User: The surface this minibinder covers is mostly helical, with exposed leucines and aromatic rings among acidic side chains. It belongs to a bacterial DNA-binding transcriptional regulator of the ArsR family.

Target sequence: MTDPLSAAAEPNRRRLLQLLASGPQSVTELAGQFPVTRSAISQHLLVLAEAGLVAAEKSGRQRFYRVVPDGLRRLQAEIDRFWTAELDLLVADADELHRAGAHPPPGDPDSHDPDSHDPHSQE

Starting binder: SPGEELRETRSLAARGRELNAAFRKQLNASGKVSSELAVEFRSVASKLLSKAEKFGFKRAANLPAIQAILIDTVAE

In silico complex, binder last:
């Protein structure tokens, strides 16, 4: 299955999801809201469908698309990984910037507790 | 100052984790989230994006934009 996060990252596909949030729309209605071909919009919708984010239904001669609730839950799961795992890396990078600004190299090469040696050795 | 940046980043990260947990709970319970949660979560995510850009972090560069779309789709 196509990765939901990758499928939703492209700007036209993001906009398609926003439009479909308000309810199902036909390919014709969706394509009329973009400065690209109907074929290009159909391709974007297929990518979103392969990722499980939208689903097509025929109604007479028209094909309608709608957001799939389980697809939204899968997208939330990708975002949840950011908030539980990847955010720690951002905080660690900020901490490194703080440490670099707080401890200039020539002033104190010893960042360890000097318990095992004589720090009072003199001036 | 770097110390203020670290404290702000930790505070935003902690708050964002709380909001993400609440978001997940509401989404699972009803398929929708309150407008109050949507507003605050969007704000925290935007602030973290700004810090990520300032520090040159590349890891989740597209995530705040995609999170905004999810929020827009499910917010009351």
């Amino acid at each position: 299955m196509t990765d939901p996060l990758s499928a939703a990252a492209e700007p036209n596909r993001r906009r398609l999801l926003q439009l479909l949030a308000s309810g199902p729309q036909s390919v014709t209605e969706l394509a009329g809201q973009f400065p690209v071909t109907r074929s290009a919009i159909s391709q974007h919708l297929l990518v979103l469908a392969e990722a499980g984010l939208v689903a097509a239904e025929k109604s007479g001669r028209q094909r309608f698309y709608r957001v799939v609730p389980d697809g939204l839950r899968r997208l939330q799961a990708e975002i949840d990984r950011f908030w539980t795992a990847e955010l720690d890396l951002l905080v660690a990078d900020a901490d490194e910037l703080h440490r670099a600004g707080a401890h200039p190299p020539p002033g104190d090469p010893d960042s360890h507790d000097p318990d095992s040696h004589d720090p009072h050795s003199q001036e | 100052s770097p110390g203020e940046e670290l404290r702000e980043t930790r505070s935003l990260a902690a708050r964002g984790r709380e909001l993400n947990a609440a978001f997940r709970k509401q989404l699972n319970a009803s398929g929708k989230v309150s407008s109050e949660l949507a507003v605050e979560f969007r704000s925290v995510a935007s602030k973290l994006l700004s810090k990520a850009e300032k520090f040159g972090f590349k890891r989740a560069a597209n995530l705040p934009a995609i999170q905004a779309i999810l929020i827009d789709t499910v917010a009351e």

How do they fit together?

Reply: The binder's first helix runs along the target from Gln76 to His98, its second meets target Trp83 and Leu87, and its third covers target Leu5, Ile79 and Phe82. All structures here are computer models, and every effect on binding is predicted from them, not measured. Each design mutates the baseline, the best design so far.

User: What does Arg10→Ala/Asn20→Ala/Gln67→Leu do, across the first and third helices?

Reply: It is predicted to weaken binding. Arg10 can no longer pair with target Asp95, and the groups that hydrogen-bond from Asn20 to target Gln76 and Asp80, and from Gln67 to target Trp83, are gone. No reliable pose emerges, so the cause is uncertain.

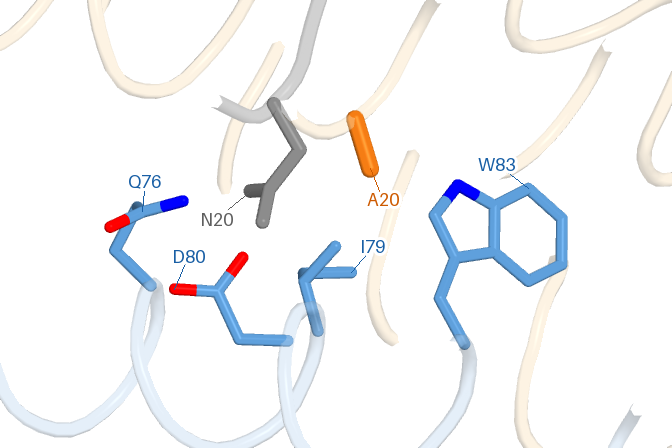
Asn20→Ala beside target Gln76, Asp80 and Trp83, with the old side chain gray, the new orange and target residues blue. Throughout, dashed lines are the polar contacts of just the one model drawn; a bond that most other predictions lack is treated as absent in the text.

User: And Asn20→Phe/Asn28→Trp/Ile66→Tyr, in the same helices?

Reply: Predicted affinity falls, and the binder's placement is doubtful. Large rings replace polar Asn20, Asn28 near target Arg73, and Ile66 against target Leu5. Crowding or lost hydrogen bonds could be responsible.

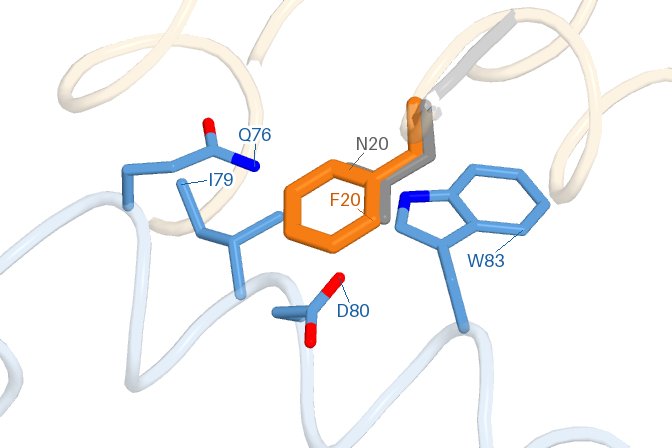
Asn20→Phe laid onto the earlier pose, near target Gln76, Asp80 and Trp83.

User: What about Leu27→Phe in the first helix with Leu63→Pro/Asp72→Ala in the third?

Reply: This design is predicted to bind worse. Originally Leu27 rests on target Gln76, Leu63 lies against Phe82 and Asp72 grazes Gln18. Without a trustworthy new pose, no single mutation can be blamed.

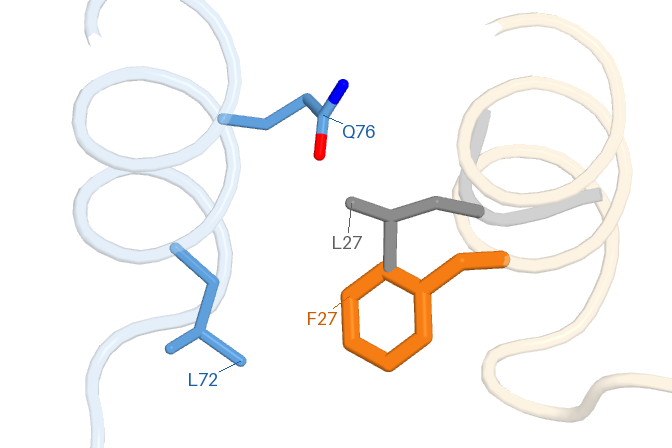
Leu27→Phe laid onto the earlier pose, near target Leu72 and Gln76.

User: How does Leu63→Tyr/Ile66→Thr/Leu70→Thr fare, all in the third helix?

Reply: Predicted affinity is about the same. Tyr63 extends beyond target Phe82 to Leu5, Glu78, Ile79 and Glu86. Thr66 still meets target Leu5, and Thr70 trades some packing for a hydrogen bond to target Gln76. Contacts lost at binder Leu27, Arg59 and Ala60 may offset the gains.

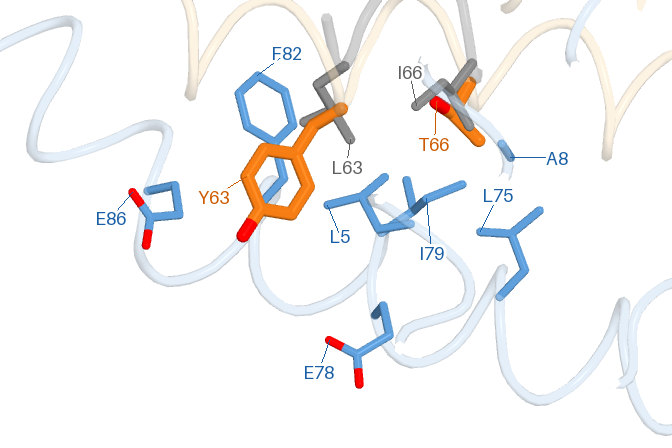
Leu63→Tyr/Ile66→Thr among target Leu5, Ile79, Phe82 and Glu86.

User: And Phe57→Tyr, in the loop before the third helix?

Reply: The modelled interface is no better or worse. The ring keeps target Leu90 and swaps Asp93 for Leu89, apparently an even trade.

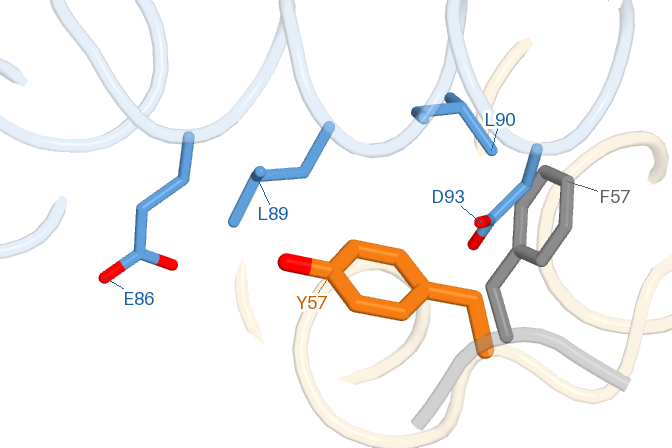
Phe57→Tyr near target Leu89, Leu90 and Asp93, with the old binder laid onto the new pose.

User: What about Phe57→Arg?

Reply: Predicted affinity rises, making this the baseline. Arginine's carbon chain lies against target Leu89 and Leu90 while its tip forms a salt bridge with Asp93. Neither aromatic residue offers that charge, which probably explains the gain, even though binder Arg10 loses its own salt bridge.

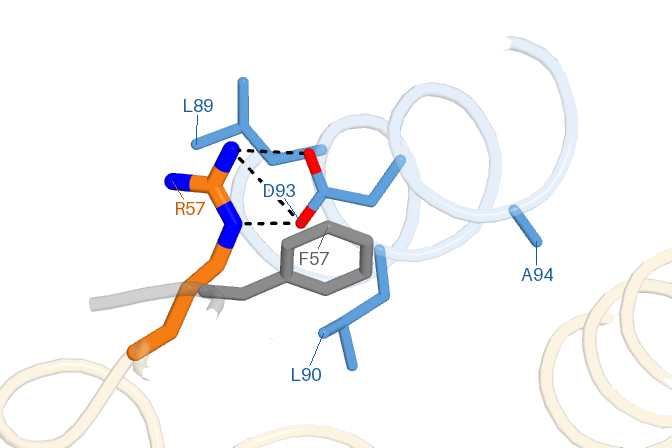
Phe57→Arg beside target Leu89, Leu90 and Asp93.

User: What follows from Phe41→Ala/Arg57→Asn/Ile69→Phe, spanning the second helix, loop and third helix?

Reply: The design is predicted to bind worse, with no dependable pose. It removes the ring against target Trp83 and the charge facing Asp93, and adds bulk near Arg14 and Gln18. Any of these might matter.

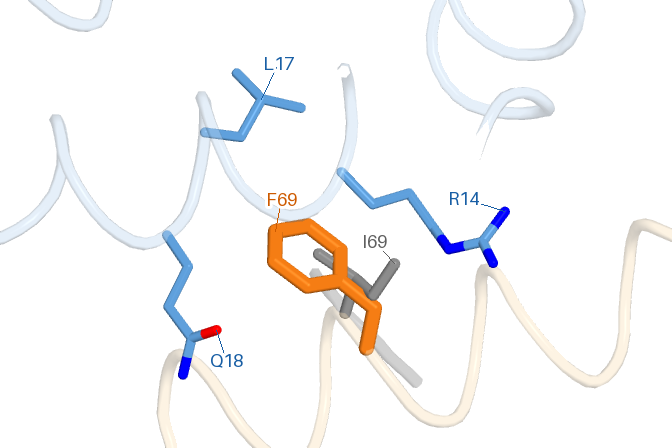
Ile69→Phe near target Arg14, Leu17 and Gln18.

User: And Ile69→Ala alone?

Reply: Predicted binding hardly changes. Alanine keeps contact with target Arg14 but loses Gln18, suggesting that isoleucine's bulk is dispensable.

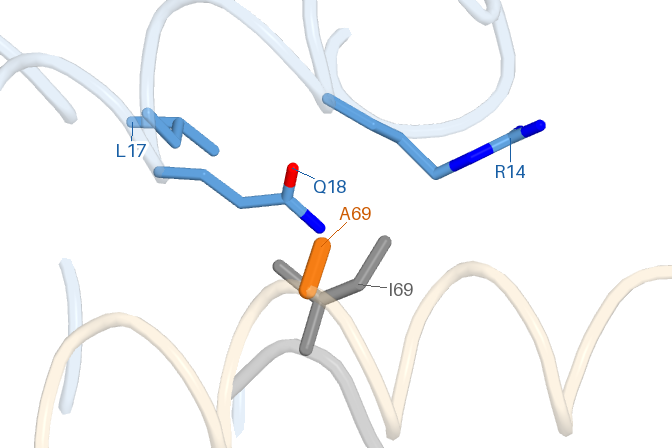
Ile69→Ala near target Arg14, Leu17 and Gln18.

User: What does Asn62→Thr do in the third helix?

Reply: It leaves predicted affinity level. Asparagine has no steady partner, and threonine's new contact with target Ala9 seems too minor to matter.

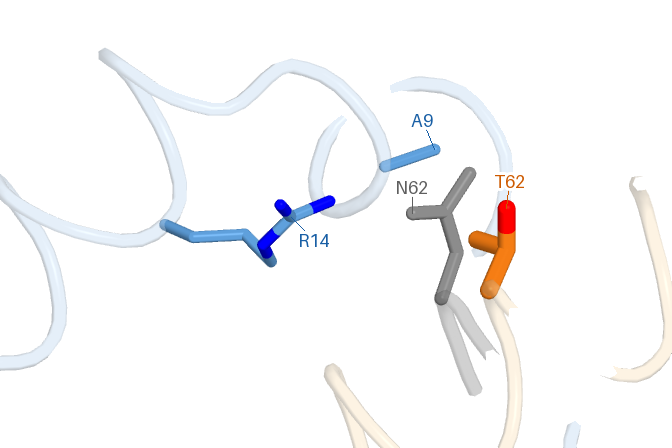
Asn62→Thr beside target Ala9 and Arg14.

User: And Leu48→Phe in the second helix?

Reply: It is predicted to bind about as well. The ring keeps target Trp83 and Leu87 and adds Glu86 and Leu90, but binder Arg17 comes off Leu87, perhaps cancelling the benefit.

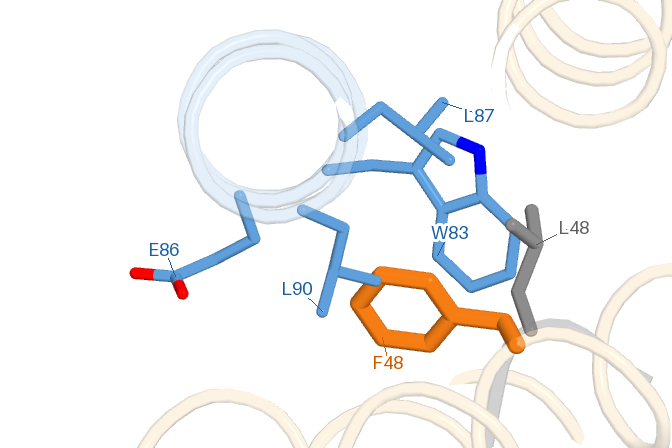
Leu48→Phe among target Trp83, Glu86, Leu87 and Leu90.

User: What about Lys51→Met, one turn along?

Reply: Predicted affinity holds steady. Both side chains only graze target Leu90, so a more hydrophobic one probably has little to bury.

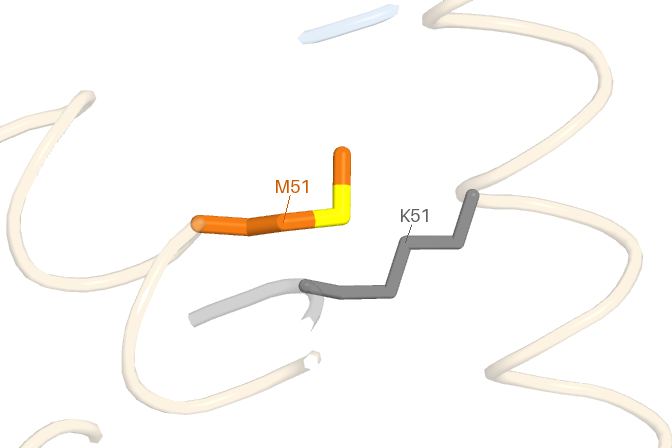
Lys51→Met, with no target residue close enough to draw.

User: And Phe55→Tyr, another turn along?

Reply: The modelled interface is comparable. The ring stays on target Asp93 and Ala94 and also reaches Leu90, but the hydroxyl gains no hydrogen bond to the target.

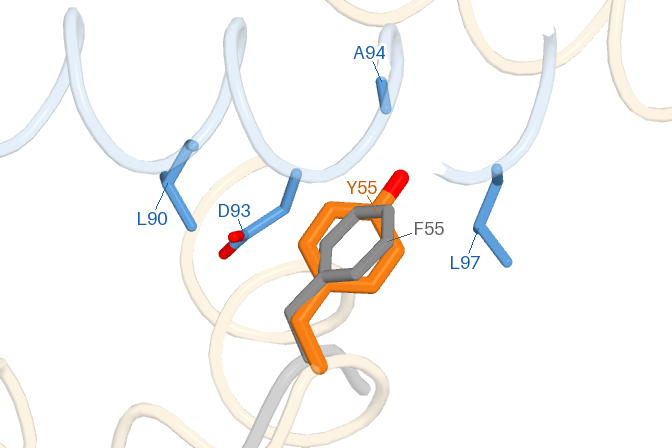
Phe55→Tyr near target Leu90, Asp93 and Ala94, with the old binder laid onto the new pose.

User: How does Gln67→Met fare?

Reply: Predicted binding is essentially unchanged. Methionine stays against target Ile79 but gives up hydrogen bonds to Gln76 and Trp83. New packing by binder Ala45 and Leu48 may compensate.

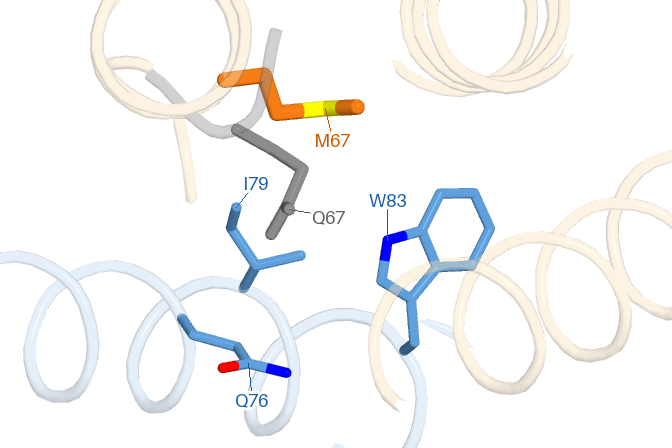
Gln67→Met beside target Gln76, Ile79 and Trp83.

User: What about Leu63→Pro/Pro64→Leu/Ile69→Ala in the third helix?

Reply: The modelled interface improves greatly, and this becomes the baseline. Pro64 has no steady partner, whereas Leu64 lies against target Phe82 and Trp83. Pro63 keeps only Phe82, losing target Leu5 and Glu86, and Ala69 still meets target Arg14 and Gln18. Covering the aromatic patch with leucine is a plausible cause, although that mutation is not isolated.

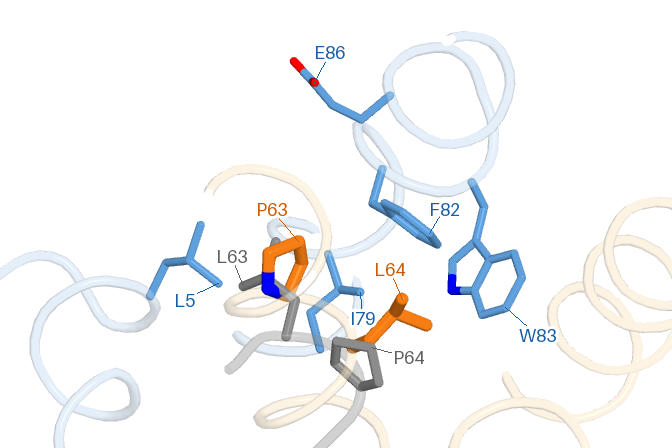
Leu63→Pro/Pro64→Leu near target Leu5, Phe82 and Trp83.

User: And Glu5→Val, early in the first helix?

Reply: Predicted affinity barely moves. Either side chain rests on target Leu97, so this edge position seems tolerant.

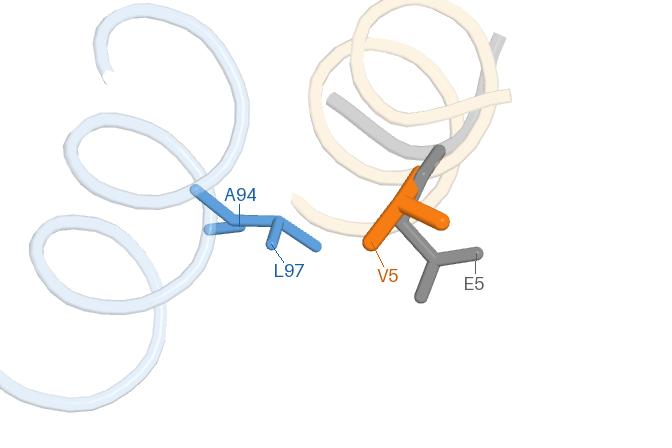
Glu5→Val beside target Ala94 and Leu97.

User: What does Gly3→Glu/Asn28→Arg/Ala60→Leu do, across the first and third helices?

Reply: The design is predicted to bind much like the baseline. Glu3 sits more firmly on target His98, and position 60 shifts from target Phe82 to Glu86, Leu89 and Leu90. Possibly balancing this, position 28 loses a backbone hydrogen bond to target Arg73, and binder Arg59 its salt bridge with Glu86.

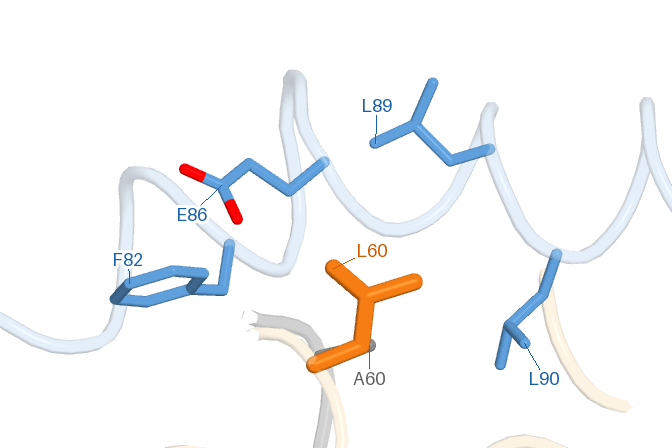
Ala60→Leu among target Phe82, Glu86, Leu89 and Leu90.

User: And Gln67→Arg?

Reply: The modelled interface deteriorates. Arginine still hydrogen-bonds to target Gln76 and touches Ile79, but no longer bonds to Trp83. Binder Arg17, Asn20 and Leu27 also lose hydrogen bonds. Since methionine is tolerated here, the longer, charged side chain may be unsettling the first helix.

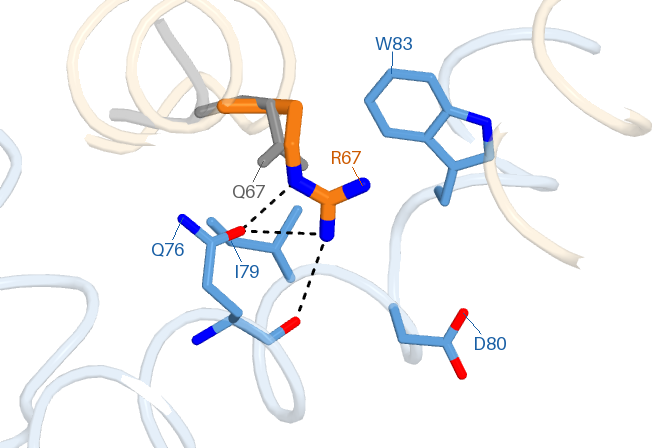
Gln67→Arg beside target Gln76, Ile79 and Trp83.

User: What about Pro63→Leu?

Reply: Restoring leucine is predicted to strengthen binding, and it is carried forward. It reaches target Leu5 and Glu86 as well as Phe82, probably filling space that proline leaves open. Leucine also generally suits a helix better.

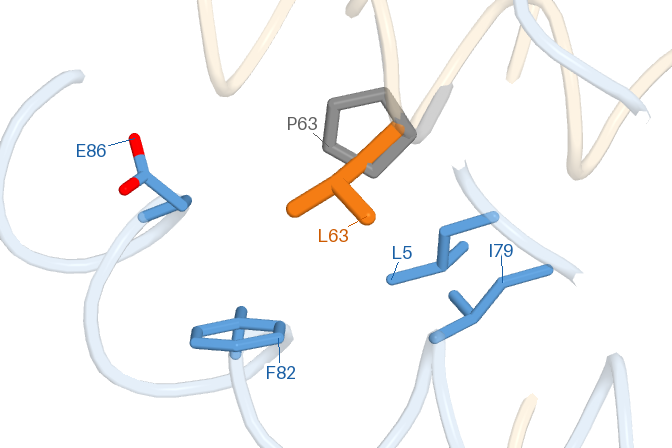
Pro63→Leu among target Leu5, Phe82 and Glu86.

User: And Ile66→Gly?

Reply: Predicted affinity falls sharply. Isoleucine nestles among target Leu5, Ala8, Ala9, Leu75 and Ile79, while glycine merely brushes Leu5 and Ile79. This likely empties a hydrophobic pocket and may loosen the helix.

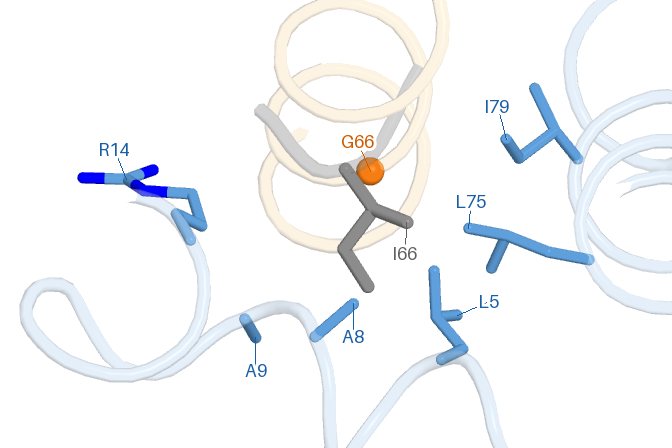
Ile66→Gly among target Leu5, Ala8, Ala9, Leu75 and Ile79.

User: Which design is best overall?

Reply: The one carrying Phe57→Arg/Pro64→Leu/Ile69→Ala, which has a confidently modelled interface and is predicted to bind far better than the start.

Its sequence: SPGEELRETRSLAARGRELNAAFRKQLNASGKVSSELAVEFRSVASKLLSKAEKFGRKRAANLLAIQAALIDTVAE

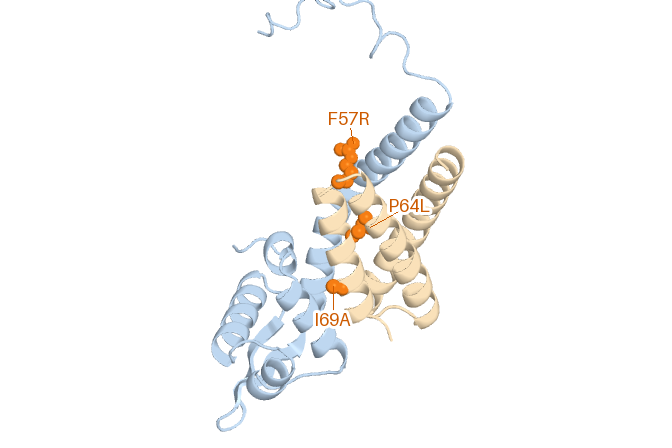
The whole final complex, with the target pale blue, the binder pale orange and side chains differing from the start as orange spheres.

User: What does this target want from a binder?

Reply: The predictions favor hydrophobic side chains on the binder's third helix: Ile66 in the pocket by target Leu5 and Ile79, Leu63 on target Phe82 and, probably, Leu64 on target Trp83. In the loop they favor Arg57, which combines packing with a charge opposite target Asp93.

The best model also keeps binder Arg17 and Arg24 paired with target Asp88 and Asp80, Asn20 hydrogen-bonded to target Gln76 and Asp80, and Phe41 on target Trp83, though none is tested alone. Binder positions 5, 48, 51, 55 and 62 tolerate the substitutions tried, and alanine suffices at 69.

The predictions argue against glycine at 66, proline at 63 and arginine at 67, where neutral glutamine or methionine fits. Extra contacts alone often bring no predicted gain, especially when others are lost in exchange.